User: The target is a SnoaL-like domain-containing protein from the Terrabacteria group: MTLSYAAGHDLLDALVEARMRYDGDAFTALFAEEAQVSLDPFTAPLTGHNALRAYLLEAAEAERHYDLAVERHWVSGDTVLAAWHASWTRRTDESKVRQAGFLAAEVGGDGRIVRLRLWTVTREPLAG

The starting minibinder is: MSKKMSKEELKDFIKFALEFQERQSEEIYELYGDDPEKFKKAQDYADKIIKYLIEDLKGKLEEL

Co-folded model of the target and the binder:
């Protein structure tokens, strides 16, 4: 499947909006039923909608003032690539967390993400 | 044609990621520059993350 640049843009907008709102229904609707999400290259992926909903619940409990933005995106075949950055206040100790990194979203024939991979650099002031 | 466009997009993404790596070093220095041990750990981790990304994408590029 070959995605248009605009389709990639629209998918990323929906992903960002759902993630920022912790909207489990909107978020999981973007993913195939058994989609795999790798939060980093070293750990086992989250698999399926239940794991994704759990991830969002944990994020909502840990984050305050979460901000997420895509700086730039590319489309290569069935894959959307993006550079993104995020920031939030950690609820437990009020430290400011900043992240920047990349993602690759492989999209299936029905337009839903089948595999999402993140490469994330996290930056915290001295508390981290 | 479609494959050629995908290859050019992938090359541009790789270029962007390499430029990002350079900017990350400056930001890591600003944050941890007074602590050589933290600076090295943060720099090594960021370099490792970007290295994994680049190697994966270069492998994909060679398959196209």
């Amino acid at each position: 499947m070959t995605l248009s640049y605009a389709a990639g843009h629209d998918l990323l907008d929906a992903l960002v909006e759902a993630r920022m709102r912790y909207d489990g229904d909107a978020f999981t609707a973007l993913f195939a039923e058994e989609a795999q999400v790798s939060l980093d290259p070293f750990t086992a992926p989250l698999t399926g909608h239940n794991a994704l909903r759990a991830y969002l619940l944990e994020a909502a409990e840990a984050e305050r003032h979460y901000d997420l933005a895509v700086e730039r995106h590319w489309v290569s075949g069935d894959t959307v690539l993006a550079a993104w950055h995020a920031s939030w206040t950690r609820r437990t100790d009020e430290s400011k967390v900043r992240q920047a990194g990349f993602l690759a979203a492989e999209v299936g024939g029905d337009g839903r993400i089948v595999r999402l991979r993140l490469w994330t650099v996290t930056r915290e002031p001295l508390a981290g | 044609m479609s494959k050629k466009m995908s290859k050019e997009e992938l090359k541009d993404f790789i270029k962007f990621a390499l430029e990002f790596q350079e900017r990350q070093s400056e930001e890591i220095y600003e944050l941890y520059g007074d602590d050589p041990e933290k600076f090295k750990k943060a720099q090594d981790y960021a370099d490792k993350i970007i290295k994994y990304l680049i190697e994966d994408l270069k492998g994909k590029l060679e398959e196209l």

Where do they meet?

Advisor: The binder's two helices lie across a target sheet. Helix 1 covers target W74 and F102 and reaches R123, while helix 2 meets target W119 and the loop carrying P41 and F42. The binder has 64 residues, so higher numbers always belong to the target. All structures and binding outcomes here are computational estimates, with nothing measured.

User: Each trial is compared with the baseline, the best design so far. What do L57V and L61Y do?

Advisor: The design ranks far better and becomes the baseline. On helix 2, L57 only grazes target L81, whereas V57 rests against it. L61 has no stable partner, but Y61 lies against target S76, T79 and L81, hydrogen-bonding to R117 and, through its backbone, to S76. A ring with a polar tip plausibly suits this mixed surface, though either substitution could contribute.

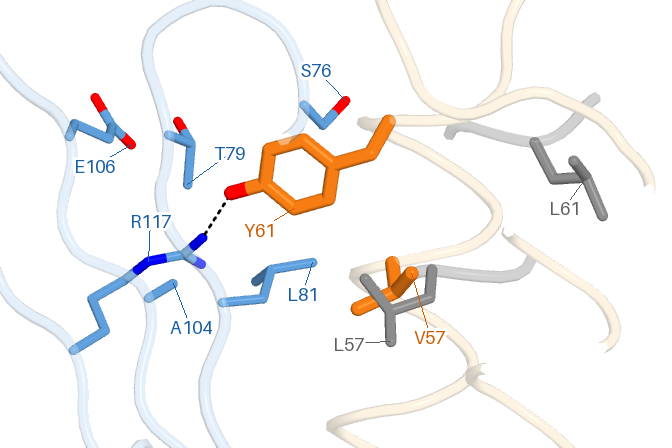
L61Y and L57V near target S76, T79, L81 and R117, with old side chains gray, new ones orange and target residues blue. These views use one predicted model apiece and draw its polar contacts as dashes; the discussion ignores those that don't recur across predictions.

User: What about R23M with L53H?

Advisor: This ranks worse. M23 trades a salt bridge to target E71 for contact with V121. H53 touches L81 instead of the leucine's partners, F102 and W119, and the binder shifts. Both the lost charge pair and a polar ring at a greasy patch may cost something.

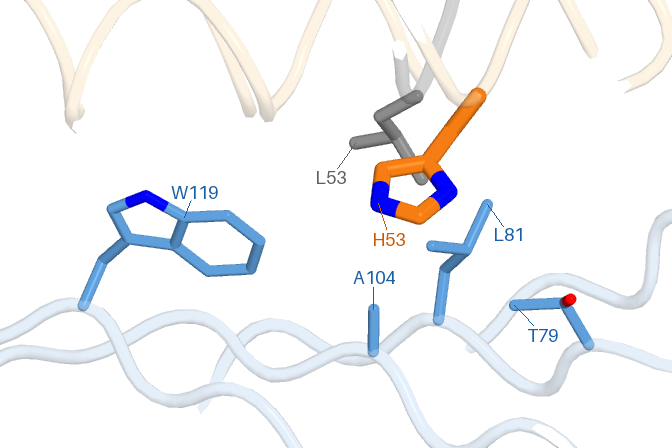
L53H with target T79, L81, A104 and W119.

User: And E27Q with V57P?

Advisor: The design is predicted to bind far worse. Neutral Q27 loses the salt bridge to target R123, instead meeting V121 and the T122 backbone. P57 lets go of L81, and the pose moves. Proline lacks a backbone hydrogen-bond donor, so it may also distort helix 2.

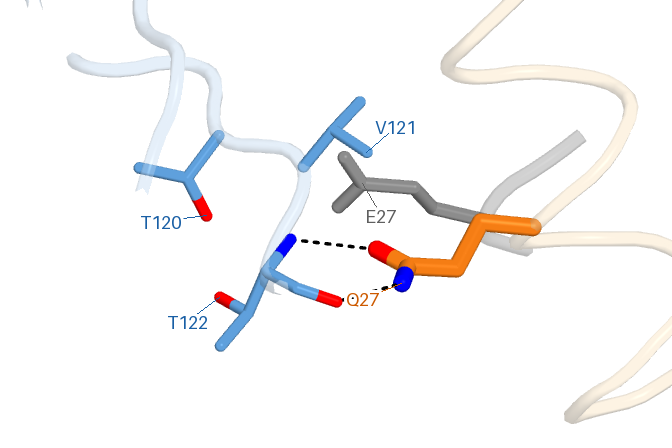
E27Q beside target T120, V121 and T122.

User: How do F20M and Y32M fare?

Advisor: The modelled interface deteriorates. M20 keeps target G101 and F102 but loses A100. M32 still touches L126 but cannot replace tyrosine's hydrogen bond to the E124 backbone. Flexible methionines seem to be incomplete substitutes for these rings.

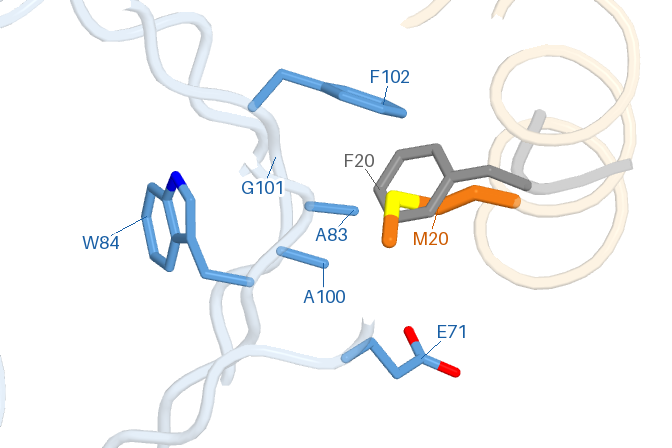
F20M near target A100, G101 and F102.

User: What happens with L53I and Y61L?

Advisor: They rank far worse. I53 retains target F102 and W119, while L61 reduces tyrosine's whole network to a brush with S76. That points toward position 61, although beta-branched isoleucine may also suit the helix less well.

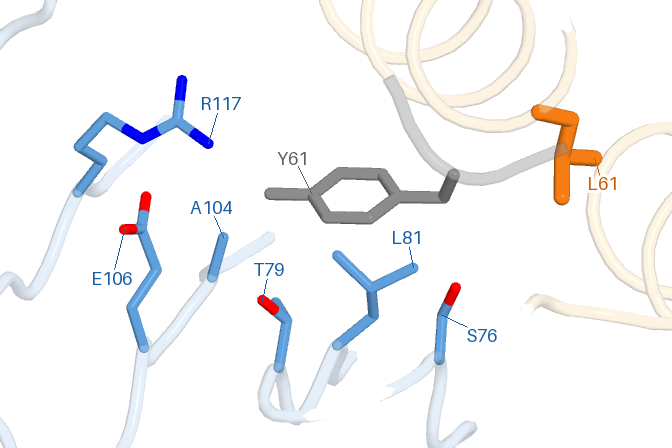
Y61L near target S76, T79, L81 and R117.

User: And M1Q with Y52N?

Advisor: The modelled interface improves, and both join the baseline. Binder residue 1 makes no lasting contact in either form. N52 keeps tyrosine's contacts with target P41 and F42 and adds packing and a hydrogen bond with W119, suggesting that a compact amide fits here. Binder Y45 also gains a hydrogen bond to target D40.

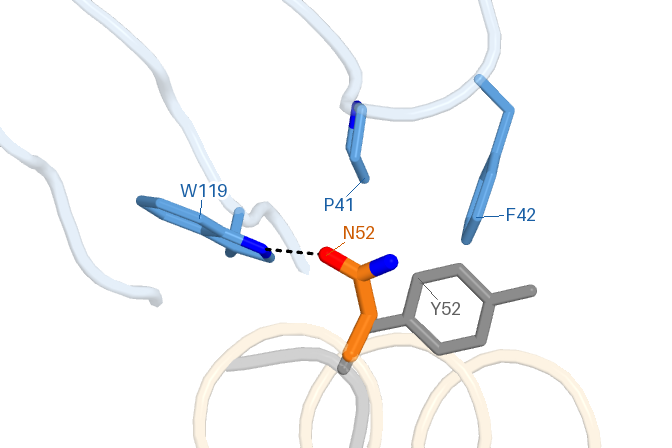
Y52N with target P41, F42 and W119.

User: What do D12Q and R23E do?

Advisor: Predicted binding is far worse. D12 forms a salt bridge with target R72 and a hydrogen bond with W74, whereas Q12 only hydrogen-bonds to R72. Reversing the charge at binder position 23 swaps the E71 bridge for one to R123, plus contact with V121. These gains apparently fail to cover the losses.

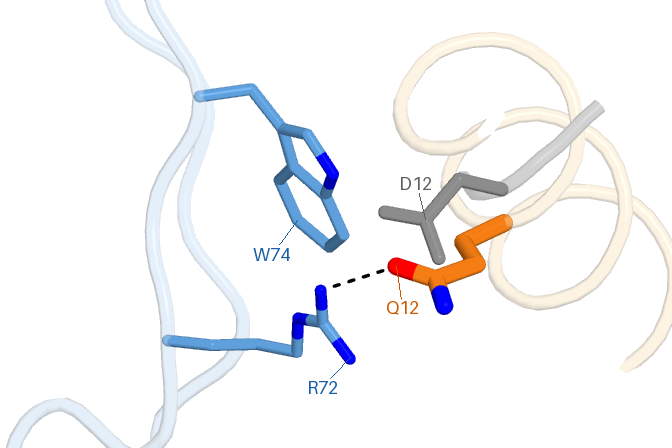
D12Q beside target R72 and W74.

User: How about S6L and L64Q?

Advisor: The pair ranks worse. Neither loop position starts with a steady contact, and afterward only L6 skims target S76. Nearby, binder K3 and M5 lose backbone hydrogen bonds to G77 and S76, so a disturbed N-terminal segment may be responsible.

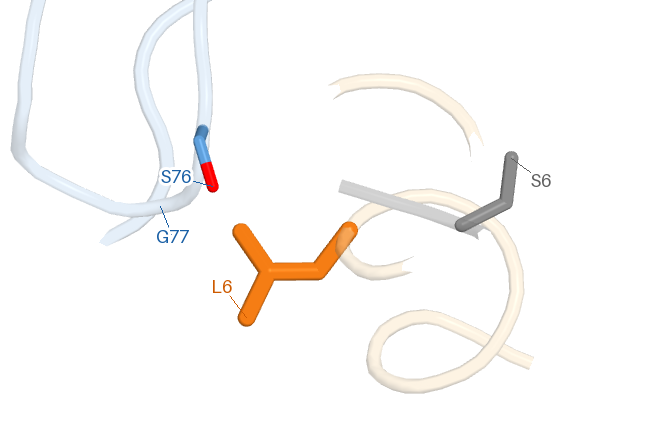
S6L near target S76 and G77.

User: And D12A with Y61N?

Advisor: The modelled interface deteriorates sharply. A12 cannot make aspartate's bonds to target R72 and W74. N61 hardly reaches S76 and gives up T79, L81 and R117. The binder shifts, perhaps because each helix loses an attachment.

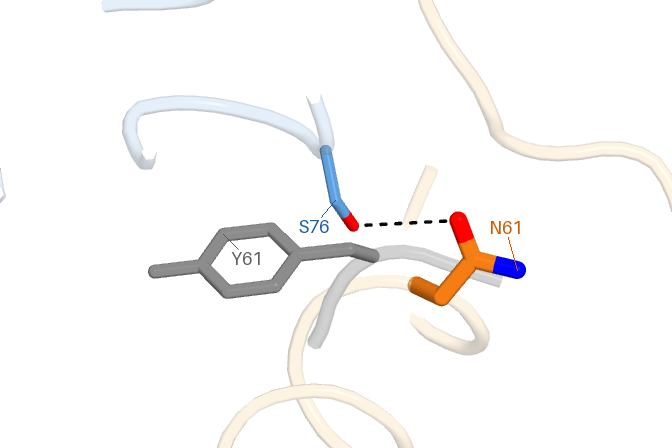
Y61N with target S76.

User: What comes of F16Y and L53Y?

Advisor: This design ranks far worse. Y16 hydrogen-bonds to target E71 but leaves F102. Y53 keeps F102 and W119 and adds a hydrogen bond to the L103 backbone. Meanwhile, binder F13 loses L81 and F102, suggesting that added bulk disrupts hydrophobic packing worth more than the new bonds.

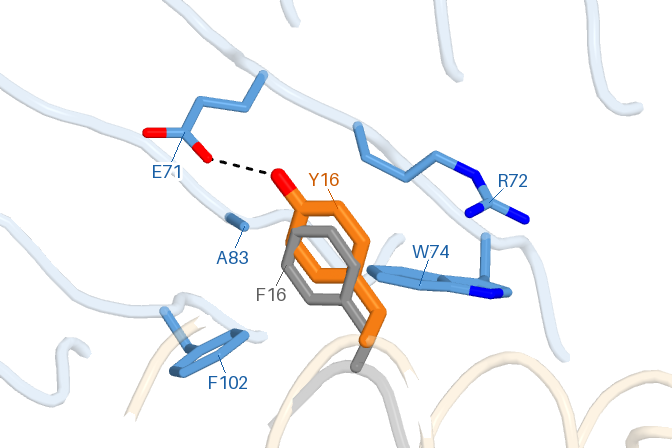
F16Y among target E71, R72, W74, A83 and F102.

User: What about D12E with Y61L?

Advisor: It is predicted to bind worse. E12 preserves the charge yet loses target R72 and W74, so side-chain length appears to matter. L61 again forfeits tyrosine's contacts, and binder V57 comes away from L81. Either substitution could explain the decline.

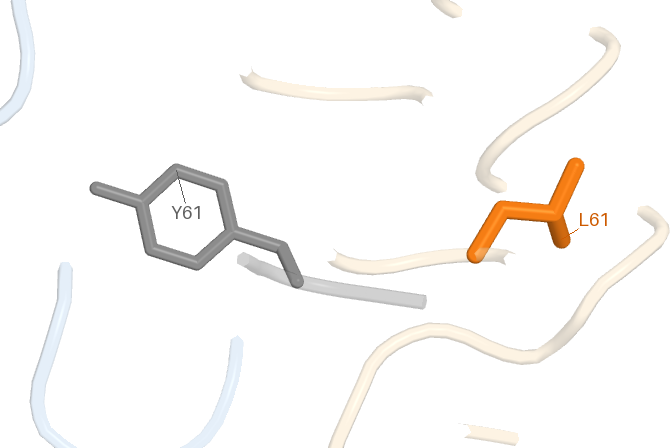
Y61L, with no target residue close enough to draw.

User: And I49L, D56A and L64Q together?

Advisor: They rank about the same, so the baseline stays. L49 adds target T120 and V121 to isoleucine's contacts with P41 and W119. A56 gives up the salt bridge to R117, and binder residue 64 remains unengaged. Gains and losses may cancel.

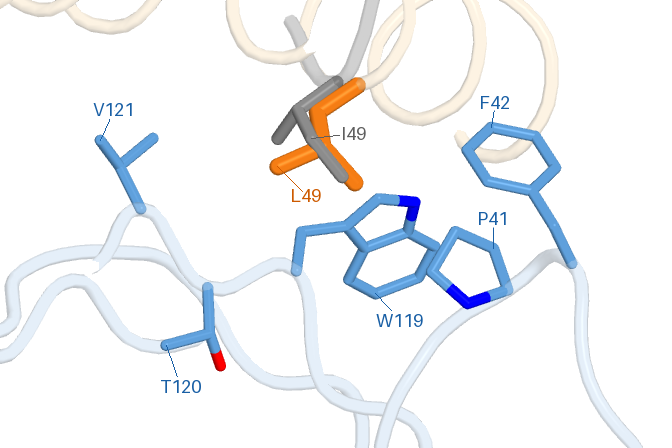
I49L near target P41, W119, T120 and V121.

User: How do A42E, I49L and L64Q compare?

Advisor: This set ranks better and is carried forward. Binder A42 has no steady partner, but E42 forms a salt bridge with target R123, while binder E27 switches its bridge from R123 to R98. L49 adds T120, and Q64 stays free. Pairing both arginines plausibly helps, but this design also differs from the previous trial by keeping D56, so A42E is not isolated.

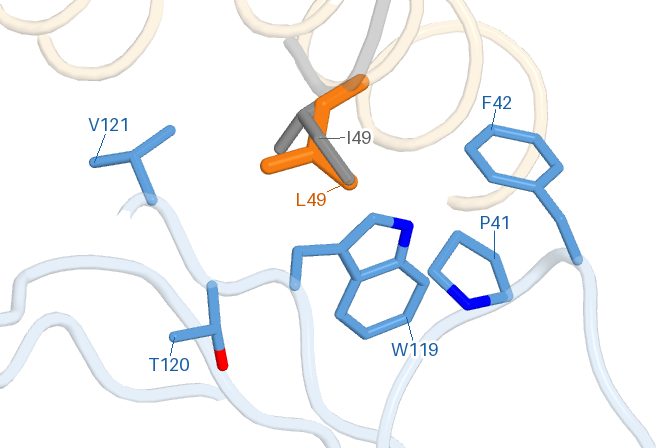
I49L with target P41, F42, W119 and T120.

User: What do D56A and K60I do?

Advisor: The design is predicted to bind better and becomes the baseline. A56 loses the bridge to target R117 but stays against W119. K60 sits near the positive R115 and R117, and I60 removes that likely repulsion while contacting T79. With the lysine gone, the neighboring acid may be less useful. Binder K3 also gains a backbone hydrogen bond to target L3.

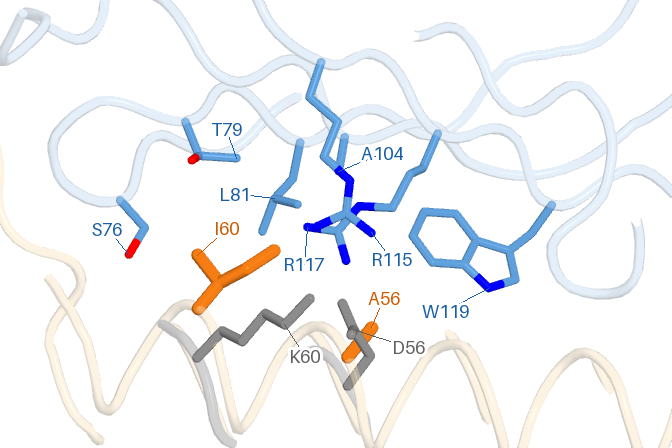
K60I and D56A near target T79, R115, R117 and W119.

User: And Q1M with N52Y?

Advisor: The ranking is essentially unchanged, and neither is kept. Binder residue 1 only brushes the target either way. Y52 holds target P41 and F42 but loses the W119 hydrogen bond, and binder Y45 loses its bond to target D40. This reverses an earlier favorable pair, so that advantage seems to depend on the surrounding design.

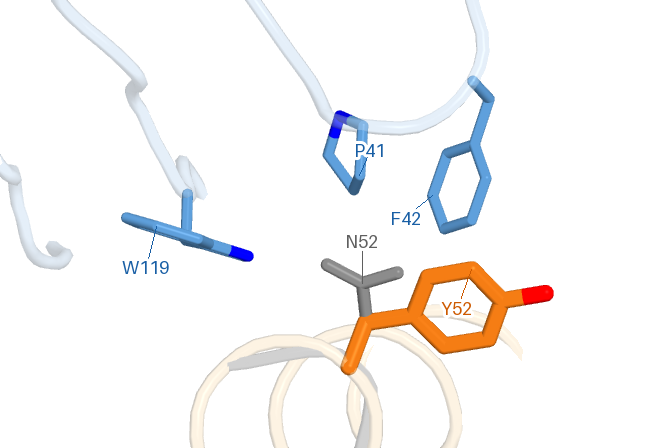
N52Y beside target P41, F42 and W119.

User: What about F16Y with A56S?

Advisor: Predicted binding stays about level, leaving the baseline in place. Y16 hydrogen-bonds to target E71 and this time retains F102, while S56 touches W119 as alanine does. This suggests that the earlier drop with F16Y owes more to L53Y or to the combination, though the baselines differ.

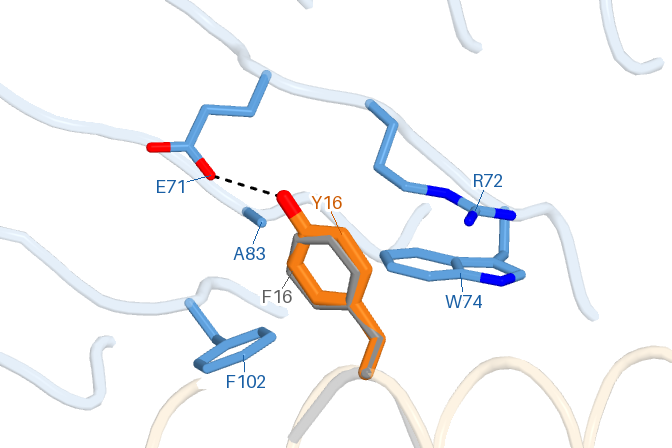
F16Y with target E71, R72, W74, A83 and F102.

User: How do K11E and F16T fare?

Advisor: They rank about the same and are not adopted. Binder position 11 has no stable partner with either charge. The smaller T16 keeps target W74 and F102 but loses E71, R72 and A83. The contacts do not explain why this costs so little.

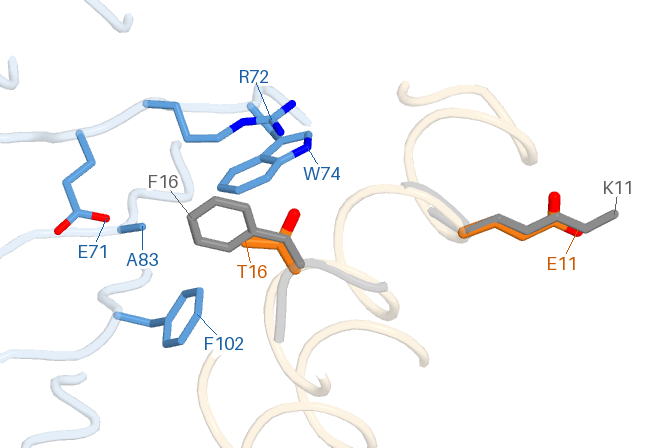
F16T and K11E, with target E71, R72, W74, A83 and F102.

User: And Y45H, L49Y and L53I?

Advisor: The modelled interface deteriorates. H45 leaves target D40 and F42 for a hydrogen bond to the T120 backbone. The larger Y49 takes over those loop contacts but loses T120. I53 keeps F102 and W119, while binder Q24 loses its hydrogen bond to R123. The rearranged helix face may fit less well, but no single substitution can be blamed.

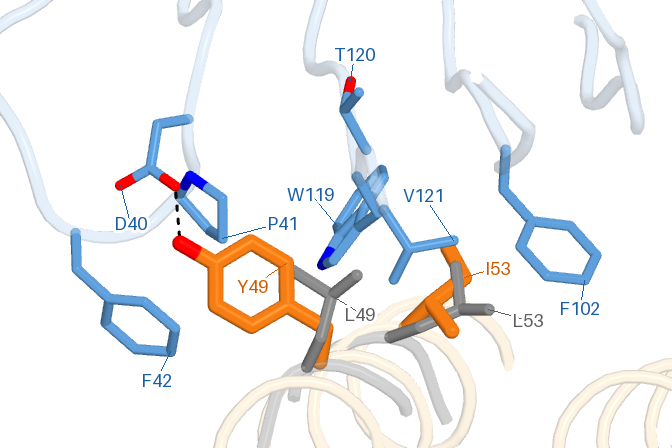
L49Y and L53I near target D40, P41, F42, F102 and W119.

User: Which design ranks best overall?

Advisor: The one carrying M1Q, A42E, I49L, Y52N, D56A, L57V, K60I, L61Y and L64Q ranks far better than the start, and its interface is confidently predicted. Its sequence is: QSKKMSKEELKDFIKFALEFQERQSEEIYELYGDDPEKFKKEQDYADKLIKNLIEAVKGIYEEQ

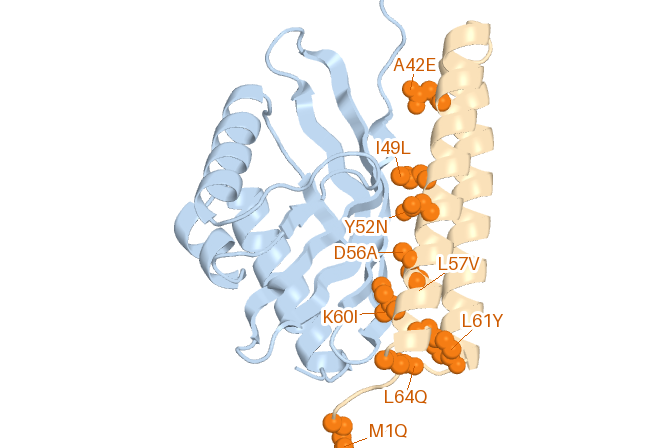
The final complex, with the target pale blue, the binder pale orange and side chains that differ from the start as orange spheres.

User: What does this target want from a binder?

Advisor: The predictions favor a hydrophobic center, with binder F13 and F20 against target F102, leucines at 49 and 53 against W119, and valine at 57 on L81. Around it they favor well-placed polar groups: aspartate at binder position 12 for target R72 and W74, glutamates at 27 and 42 for R98 and R123, and tyrosines at 32 and 45 for hydrogen bonds to target loops. Near target R115 and R117, they favor a small residue at 56 together with an uncharged one at 60.

Binder Y61 accompanies the largest gain, and every trial replacing it ranks lower, although it is not among the final model's steady contacts. Binder positions 16 and 52 appear more forgiving.

The predictions argue against proline within helix 2, disturbing the N-terminal backbone contacts, and replacing binder D12 or L53, even conservatively. Because the substitutions come in groups, each of these preferences remains an inference.